Antibody variants against the sulfite reductase hemoprotein beta-component

The target is the sulfite reductase (NADPH) hemoprotein beta-component from Gammaproteobacteria, possibly just one domain of it.

Target sequence: MWQSHVAEVGLVGKAPDRYNLHLGGNKEGTRVPKMYKENISSAQILEELDLLVEQWSQDRKADEAFGDFVIRAGVVPEVLVSKRDFHA

Starting antibody Fv, with each chain numbered sequentially: VH: EVQLVQSGAEVKKPGDSLKISCKGSGYTFSAYIIGWVRQKPGKGLEWMGIIDAGDSDTRYSPSSLGQVSISVDKSISTAYLQWSSLKASDTAMYYCARILTLYYNGRPSQIFKYWGQGTLVTVSS VL: QSVLTQPPSVSAAPGQKVTISCSGSNSNIGSNGVSWYQQLPETAPKLLIYENHIRRSGIPDRFSGSKSGTSATLGITGLQTGDEADYYCGTYDSSQGGYVFGTGTKVTVL

This is the structural model for those sequences.
């Protein structure tokens, strides 16, 4: 299994079928993706990306890359926090 | 595929206890939040509360706090809504829903993407 | 208790447009993304739109959403008999510390 640093999206394996999902990189590789969600399965990742691509496809500016979009739209916050923020 | 399958319809009397269930399949149950939504006859949707299926952290609406109990059993991927003493005003359709948290402008937001089929609870003398 | 106010009903002929308003406050619509749910007769609600205007996959573009200030709007163009349903807005309300749904709107196709 190879880990692709597709520059805009990164996966860091934690355990069998457990990954940290990173977003907000650029295609040039000069902006490193930031951790968005941790310890999620491949099925969860696909669902997360499906929703993010829906947002990007409908809300992108002309020629805006996915990585730039998730930064501009505030999908990847300045400081990532746990899902507990939803409860606070 | 993600499914939420709820327990069957209930006909009860005031004062009865009741525990209804919502079984999740097709996903990692402990990784998501389950919400409960009430719909009284002829009325709209009313949020009752949520539970994090991973750590059982629970939050209730003001109208539900102290009136019902929300819980999970991770070993069988099931969430519960429970009354110790039903009232006639508890007559309603009860939905569970799996919630996904998204971030928008640095704030978390809930979306209710997957819904159970509903459990009709009728409480009458 | 916080509530999002919607008209009880709207109606139009097939092929026409309806709009459904959802009125709230700064603590809910004014600060947070709005979702729209369709409830067909005798069925569970279904997510149509989230984050004010983002359509779920499979939802036709004749459904549209928008938000201005503390109000949100769902538009349905090319109205079809299959669109007869109840429609609910929903969003997080920071003053209540939880989610809130609108009062609901019945769409009737004449």
């Amino acid at each position: 299994m190879w880990q692709s640093h597709v520059a805009e999206v990164g996966l860091v394996g934690k355990a069998p079928d457990r990954y940290n999902l990173h977003l907000g990189g650029n295609k040039e590789g000069t902006r490193v993706p930031k951790m968005y969600k941790e310890n999620i399965s491949s099925a969860q990742i696909l669902e997360e990306l499906d929703l993010l691509v829906e947002q990007w496809s409908q809300d992108r500016k002309a020629d805006e890359a996915f990585g730039d979009f998730v930064i501009r739209a505030g999908v990847v916050p300045e400081v990532l926090v746990s899902k507990r923020d939803f409860h606070a | 595929e993600v499914q939420l399958v709820q327990s069957g319809a209930e006909v009860k009397k005031p004062g009865d206890s009741l525990k209804i269930s919502c079984k999740g399949s097709g996903y990692t149950f402990s990784a998501y939040i389950i919400g409960w939504v009430r719909q009284k006859p002829g009325k709209g949707l009313e949020w009752m509360g949520i539970i994090d299926a991973g750590d059982s952290d629970t939050r209730y609406s003001p109208s539900s706090l102290g009136q019902v109990s929300i819980s999970v059993d991770k070993s069988i991927s099931t969430a519960y809504l429970q009354w110790s003493s039903l009232k006639a005003s508890d007559t309603a359709m009860y939905y569970c829903a799996r919630i996904l948290t998204l971030y928008y402008n640095g704030r978390p937001s809930q979306i209710f993407k997957y819904w159970g089929q509903g459990t009709l609870v009728t409480v009458s003398s | 208790q916080s509530v999002l106010t919607q008209p009880p009903s709207v109606s139009a002929a097939p092929g026409q447009k309806v709009t459904i308003s959802c009125s709230g406050s700064n603590s809910n619509i004014g600060s947070n993304g709005v979702s729209w749910y369709q409830q067909l007769p005798e069925t569970a609600p279904k997510l149509l739109i989230y984050e004010n205007h983002i359509r779920r996959s499979g939802i036709p573009d004749r459904f549209s959403g928008s938000k201005s200030g503390t109000s949100a709007t769902l538009g349905i163009t090319g109205l079809q008999t299959g669109d007869e349903a109840d429609y609910y807005c929903g969003t997080y309300d920071s003053s209540q510390g939880g989610y809130v749904f609108g009062t609901g709107t019945k769409v009737t196709v004449l």

Every structure and outcome here is a computed prediction, and no binding has been measured.

Variant 1. Heavy tyrosine 32 to phenylalanine is superior to the starting design by the score. The tyrosine rests on target Gln44 and hydrogen-bonds to Glu47, while phenylalanine, lacking the hydroxyl, lies against Ala43, Gln44 and Glu47. This helical patch seems to reward a close-fitting ring more than that bond. Heavy Leu100 and Leu102 also gain packing, though backbone bonds to target Ala73 and Gly74 shift or disappear. This becomes the template, the design on which further swaps are made.

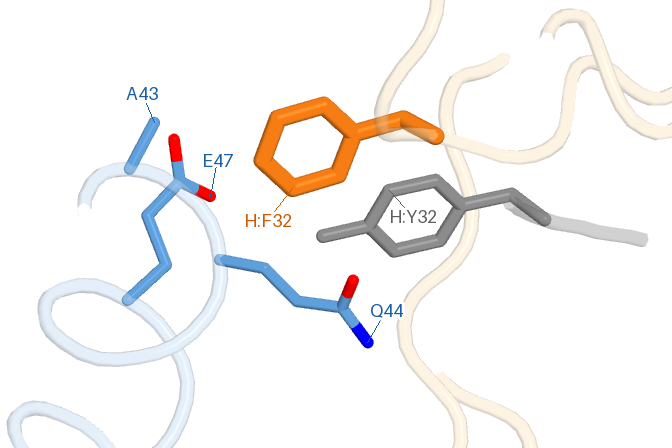
Heavy tyrosine 32 to phenylalanine beside target Ala43, Gln44 and Glu47, with the old side chain gray, the new one orange and the target's residues blue. Each close-up shows one of several predicted models, with close polar atoms joined by dashes; a bond that most other predictions lack is treated as absent in the text.

Variant 2. Light serine 57 to aspartate is far inferior by the score. Ser57, in the second light-chain loop, makes a backbone hydrogen bond to target Glu54, whereas the variant cannot be placed reliably on the target. A negative charge beside that glutamate, or a change in the loop's shape, could be responsible. The template keeps serine.

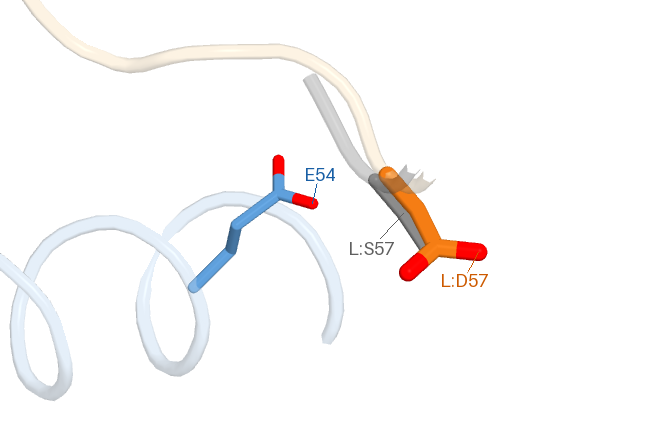
Light serine 57 to aspartate near target Glu54, laid onto the template's pose.

Variant 3. Four heavy swaps come together: phenylalanine 32 to tyrosine, tyrosine 103 to aspartate, asparagine 105 to glycine and lysine 113 to proline. By the score, the result is greatly inferior, and its position on the target is uncertain. In the template, Tyr103 and Asn105 make backbone bonds to target Tyr36 and Gly74, and Lys113 forms salt bridges with Glu47 and Asp50. Proline cannot supply that charge, but no single swap can be blamed.

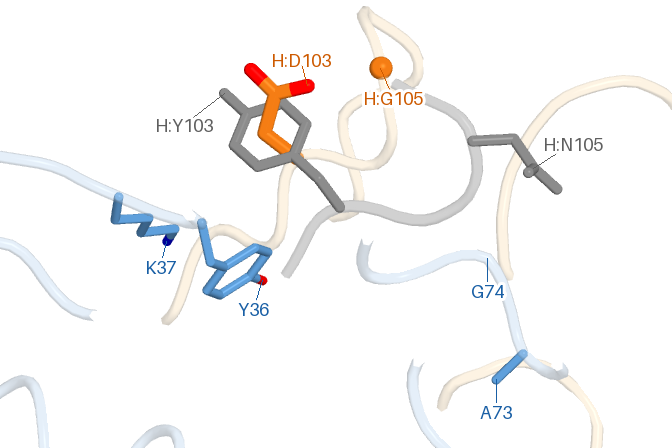
Heavy tyrosine 103 to aspartate and asparagine 105 to glycine near target Tyr36, Lys37, Ala73 and Gly74, laid onto the template's pose.

Variant 4. Changing heavy tyrosine 103 to lysine and tyrosine 104 to glycine gives a much inferior design, with no dependable docking. In this third heavy-chain loop, Tyr103 leans on target Lys37, while Tyr104 hydrogen-bonds to Gln55 and touches Val75. Lysine may be repelled by Lys37, and glycine both removes a contacting side chain and loosens the loop. Neither is kept.

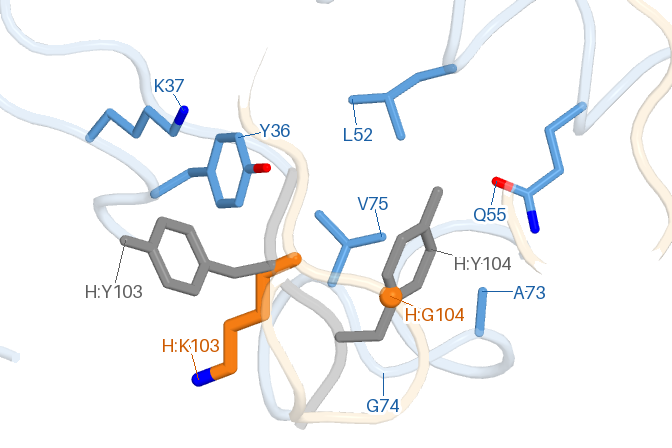
Heavy tyrosine 103 to lysine and tyrosine 104 to glycine near target Lys37, Gln55 and Val75, laid onto the template's pose.

Variant 5. Heavy tyrosine 103 to phenylalanine, with light arginine 55 to proline, is inferior by a wide margin. The model finds no convincing arrangement for the complex. Both original residues bond through the backbone, to target Tyr36 and Gln58 respectively. Phenylalanine removes only a hydroxyl, whereas proline restricts the backbone, making it the likelier but unproven cause.

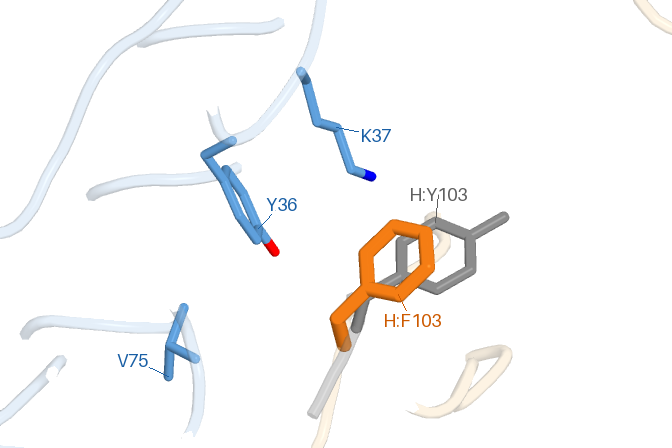
Heavy tyrosine 103 to phenylalanine beside target Tyr36, Lys37 and Val75.

Variant 6. With heavy leucine 100 to valine and light isoleucine 54 to threonine, the design is superior by the score. Valine keeps target Leu51 but lets go of Glu47; threonine keeps Glu54 and Gln55 but releases Gln58. Meanwhile heavy Ala31, Arg98 and Ile111 settle against target Gln44, Glu47 and Leu51, respectively. The smaller side chains may let their neighbors approach, and threonine plausibly suits its polar surroundings. Both swaps enter the template, with the credit undivided.

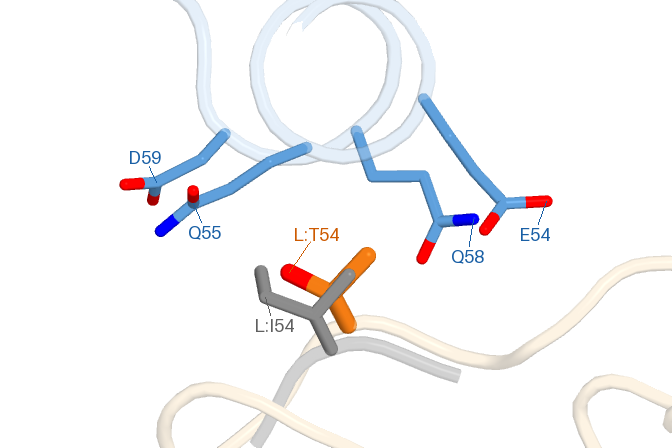
Light isoleucine 54 to threonine beside target Glu54, Gln55, Gln58 and Asp59.

Variant 7. Heavy phenylalanine 32 to tyrosine and leucine 102 to proline make a far inferior pair. Tyrosine retains only target Gln44. Leu102 nestles among target Glu48, Leu51 and Leu52, but proline holds no lasting contact, and neighboring heavy Thr101 loses its backbone bond to target Lys37. Variant 1 already favors phenylalanine, and losing the leucine's hydrophobic packing probably adds to the cost.

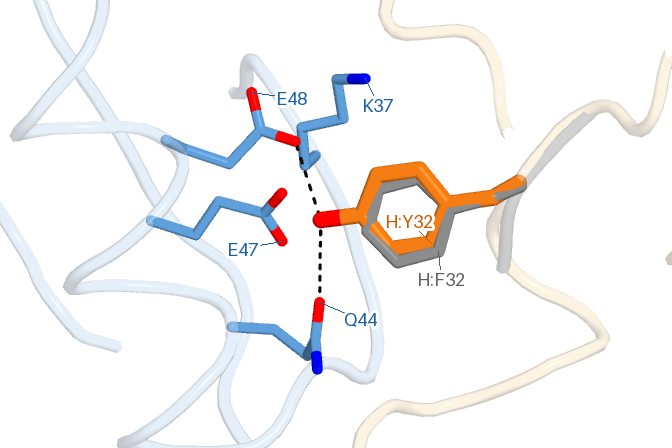
Heavy phenylalanine 32 to tyrosine near target Gln44, Glu47 and Glu48, with the template laid onto the variant's pose.

Variant 8. This variant combines heavy lysine 113 to leucine and tyrosine 114 to phenylalanine with light tyrosine 50 to arginine and arginine 55 to lysine. The score marks it as much inferior. Light Arg50 gains a salt bridge to target Glu54 and a hydrogen bond to Gln55, light Lys55 preserves the backbone bond to Gln58, and heavy Phe114 presses on Glu47. However, heavy Leu113 forfeits the salt bridges to Glu47 and Asp50, and heavy Phe32 and Arg98 stop packing on Glu47. Those losses may outweigh the gains.

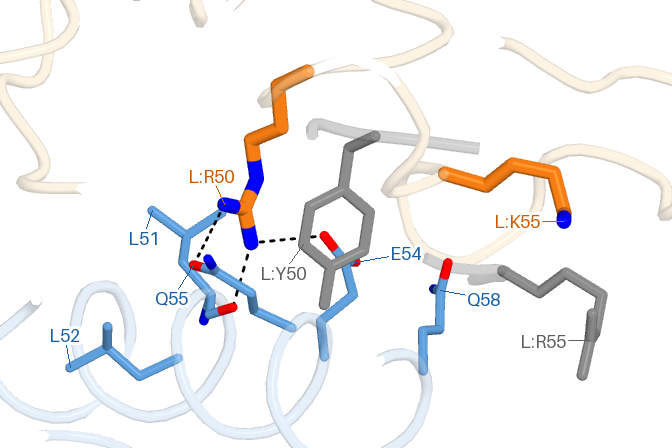
Light tyrosine 50 to arginine and arginine 55 to lysine beside target Leu51, Glu54, Gln55 and Gln58.

Variant 9. Swapping heavy threonine 101 to glutamine and tyrosine 104 to isoleucine is inferior by the score. Glutamine preserves the backbone bond to target Lys37. Isoleucine only grazes target Ala73, Gly74 and Val75, and loses the tyrosine's hydrogen bond to Gln55. Its shorter, nonpolar side chain seems unable to span helix and loop. The template stands.

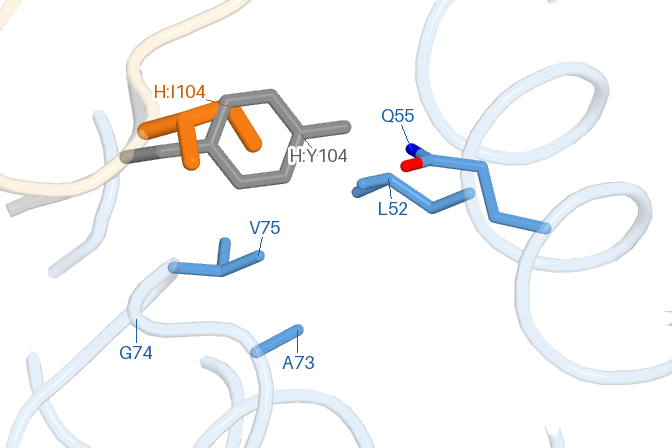
Heavy tyrosine 104 to isoleucine near target Gln55, Ala73, Gly74 and Val75.

Variant 10. Heavy threonine 28 to valine plus tyrosine 104 to tryptophan proves far inferior. Valine firms up a glancing contact with target Ala43, and tryptophan reproduces the tyrosine's contacts with Gln55, Ala73 and Val75. Heavy Ile111 leaves target Leu51, but the contacts hardly explain so large a drop.

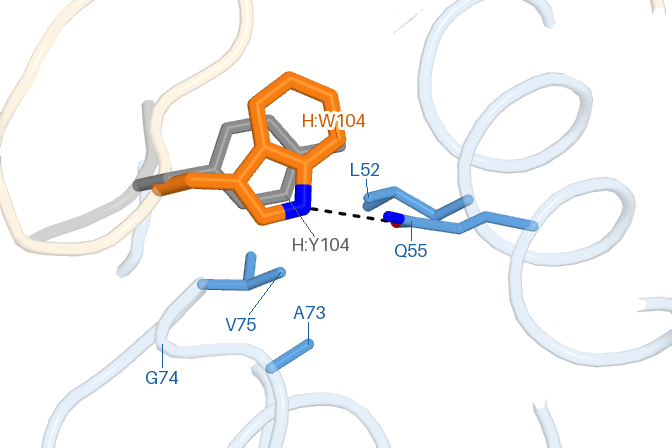
Heavy tyrosine 104 to tryptophan beside target Leu52, Gln55, Ala73 and Val75.

Variant 11. Pairing heavy alanine 31 to serine with tyrosine 104 to tryptophan is inferior by the score. Serine adds a hydrogen bond to target Ser41, and tryptophan again matches the old contacts, while light Glu51 parts from target Gln55. Tryptophan is common to this result and the previous one, so its bulk may disturb nearby packing, although it is never tested alone.

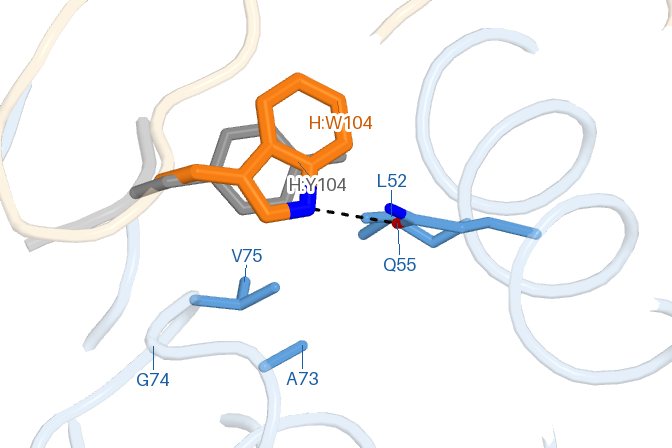
Heavy tyrosine 104 to tryptophan among target Gln55, Ala73, Gly74 and Val75.

Variant 12. The swaps are heavy arginine 98 to lysine, tyrosine 103 to leucine and tyrosine 114 to phenylalanine, plus light serine 57 to glycine. Together they are greatly inferior, and the model cannot settle on a placement. Lysine keeps the charge of Arg98 but may lack the reach for its salt bridge to target Glu47. Glycine may loosen the backbone that bonds to target Glu54. The causes cannot be separated, and the template is unchanged.

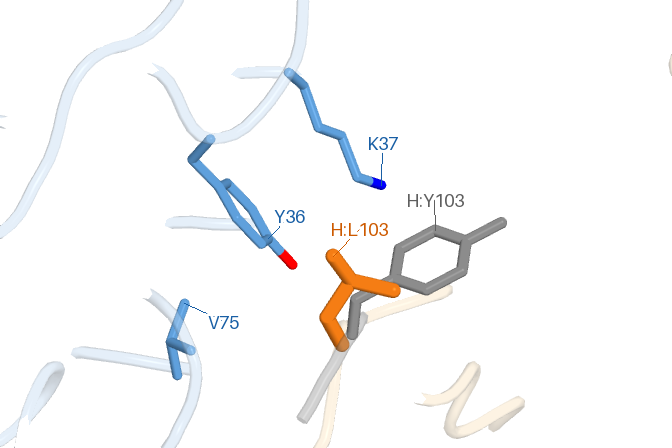
Heavy tyrosine 103 to leucine near target Tyr36, Lys37 and Val75, laid onto the template's pose.

Variant 13. Heavy alanine 31 to serine, glycine 54 to tyrosine and tyrosine 103 to asparagine accompany light glycine 98 to isoleucine. By the score, this variant is superior. Ser31 trades contact with target Gln44 for a hydrogen bond to Ser41, and Tyr54 reaches target Arg18, where glycine offered nothing. Asn103 keeps the backbone bond to target Tyr36 and packs there instead of on Lys37, so a ring appears dispensable. Heavy Asn105 adds a backbone bond to target Val75, while light Ile98 makes no stable contact. All four join the template, their separate effects unknown.

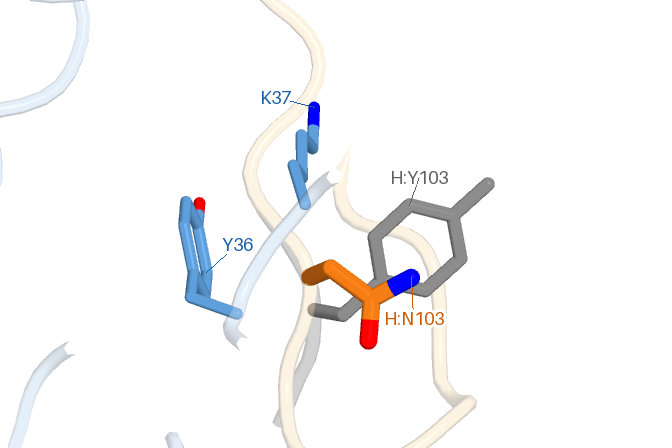
Heavy tyrosine 103 to asparagine beside target Tyr36 and Lys37.

Variant 14. Light arginine 55 to tyrosine is far inferior by the score. The backbone bond to target Gln58 disappears, and tyrosine merely brushes Leu51 and Glu54. Across the interface, heavy Tyr104 and Asn105 lose contacts with target Gly74 and Val75, respectively. Even a residue that bonds through its backbone can evidently depend on its side chain, perhaps to position the loop. Arginine stays.

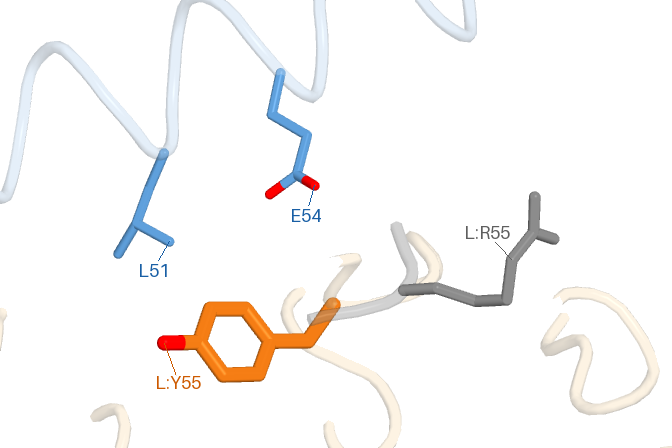
Light arginine 55 to tyrosine near target Leu51 and Glu54, with the template laid onto the variant's pose.

Variant 15. Heavy leucine 102 to phenylalanine, with light glutamate 51 to tyrosine, comes out much inferior. Phenylalanine gives up the leucine's fit against target Glu48, Leu51 and Leu52 for faint contacts, and tyrosine only skims Gln55. Despite gains at heavy Ser31, Val100 and Thr101, heavy Tyr104 and Asn105 lose their bonds to target Gln55 and Val75. The rings may be too bulky for these sites, and neither is kept.

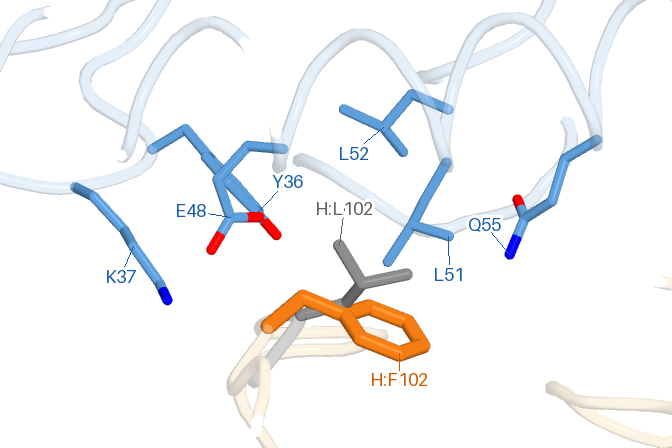
Heavy leucine 102 to phenylalanine near target Glu48, Leu51, Leu52 and Gln55.

The best design is variant 13, which is far superior to the start by the score, with moderate confidence in its predicted interface. It carries heavy Ser31, Phe32, Tyr54, Val100 and Asn103, and light Thr54 and Ile98.

Final sequence: VH: EVQLVQSGAEVKKPGDSLKISCKGSGYTFSSFIIGWVRQKPGKGLEWMGIIDAYDSDTRYSPSSLGQVSISVDKSISTAYLQWSSLKASDTAMYYCARIVTLNYNGRPSQIFKYWGQGTLVTVSS VL: QSVLTQPPSVSAAPGQKVTISCSGSNSNIGSNGVSWYQQLPETAPKLLIYENHTRRSGIPDRFSGSKSGTSATLGITGLQTGDEADYYCGTYDSSQGIYVFGTGTKVTVL

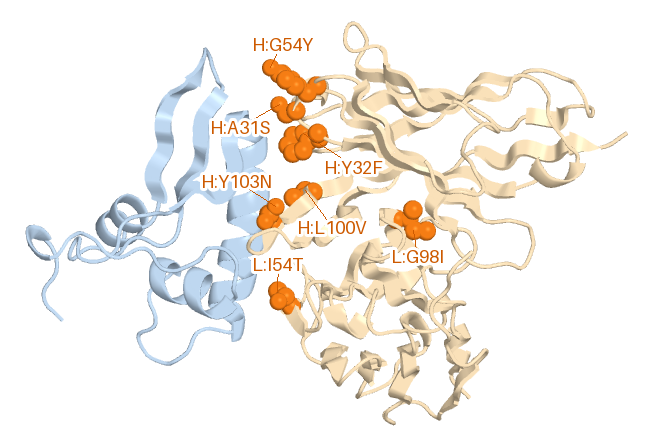
The whole final complex, with the target pale blue, the antibody pale orange and side chains that differ from the start as orange spheres.

The predictions favor a binder that covers the target's helical face from Ala43 to Asp59. Around target Leu51, they favor aliphatic side chains at heavy Val100, Leu102 and Ile111, alongside the ring of light Tyr50. The surrounding acids take positive partners: heavy Arg98 and Lys113 for Glu47, and heavy Lys113 and light Arg56 for Asp50, with Arg56 also meeting Glu54. Phenylalanine suits heavy 32, and tyrosine at heavy 104 bridges target Gln55 and Val75.

At the edges, the favored design uses backbone bonds from heavy Thr101, Asn103 and Asn105 to target Lys37, Tyr36 and Gly74–Val75, and from light Arg55 and Ser57 to Gln58 and Glu54. The clearest swaps to avoid are aspartate at light 57 and tyrosine at light 55. On the weaker evidence of combined swaps, the predictions also disfavor prolines in the contacting loops, losing the charge at heavy 113, and replacing heavy Leu102 or Tyr104.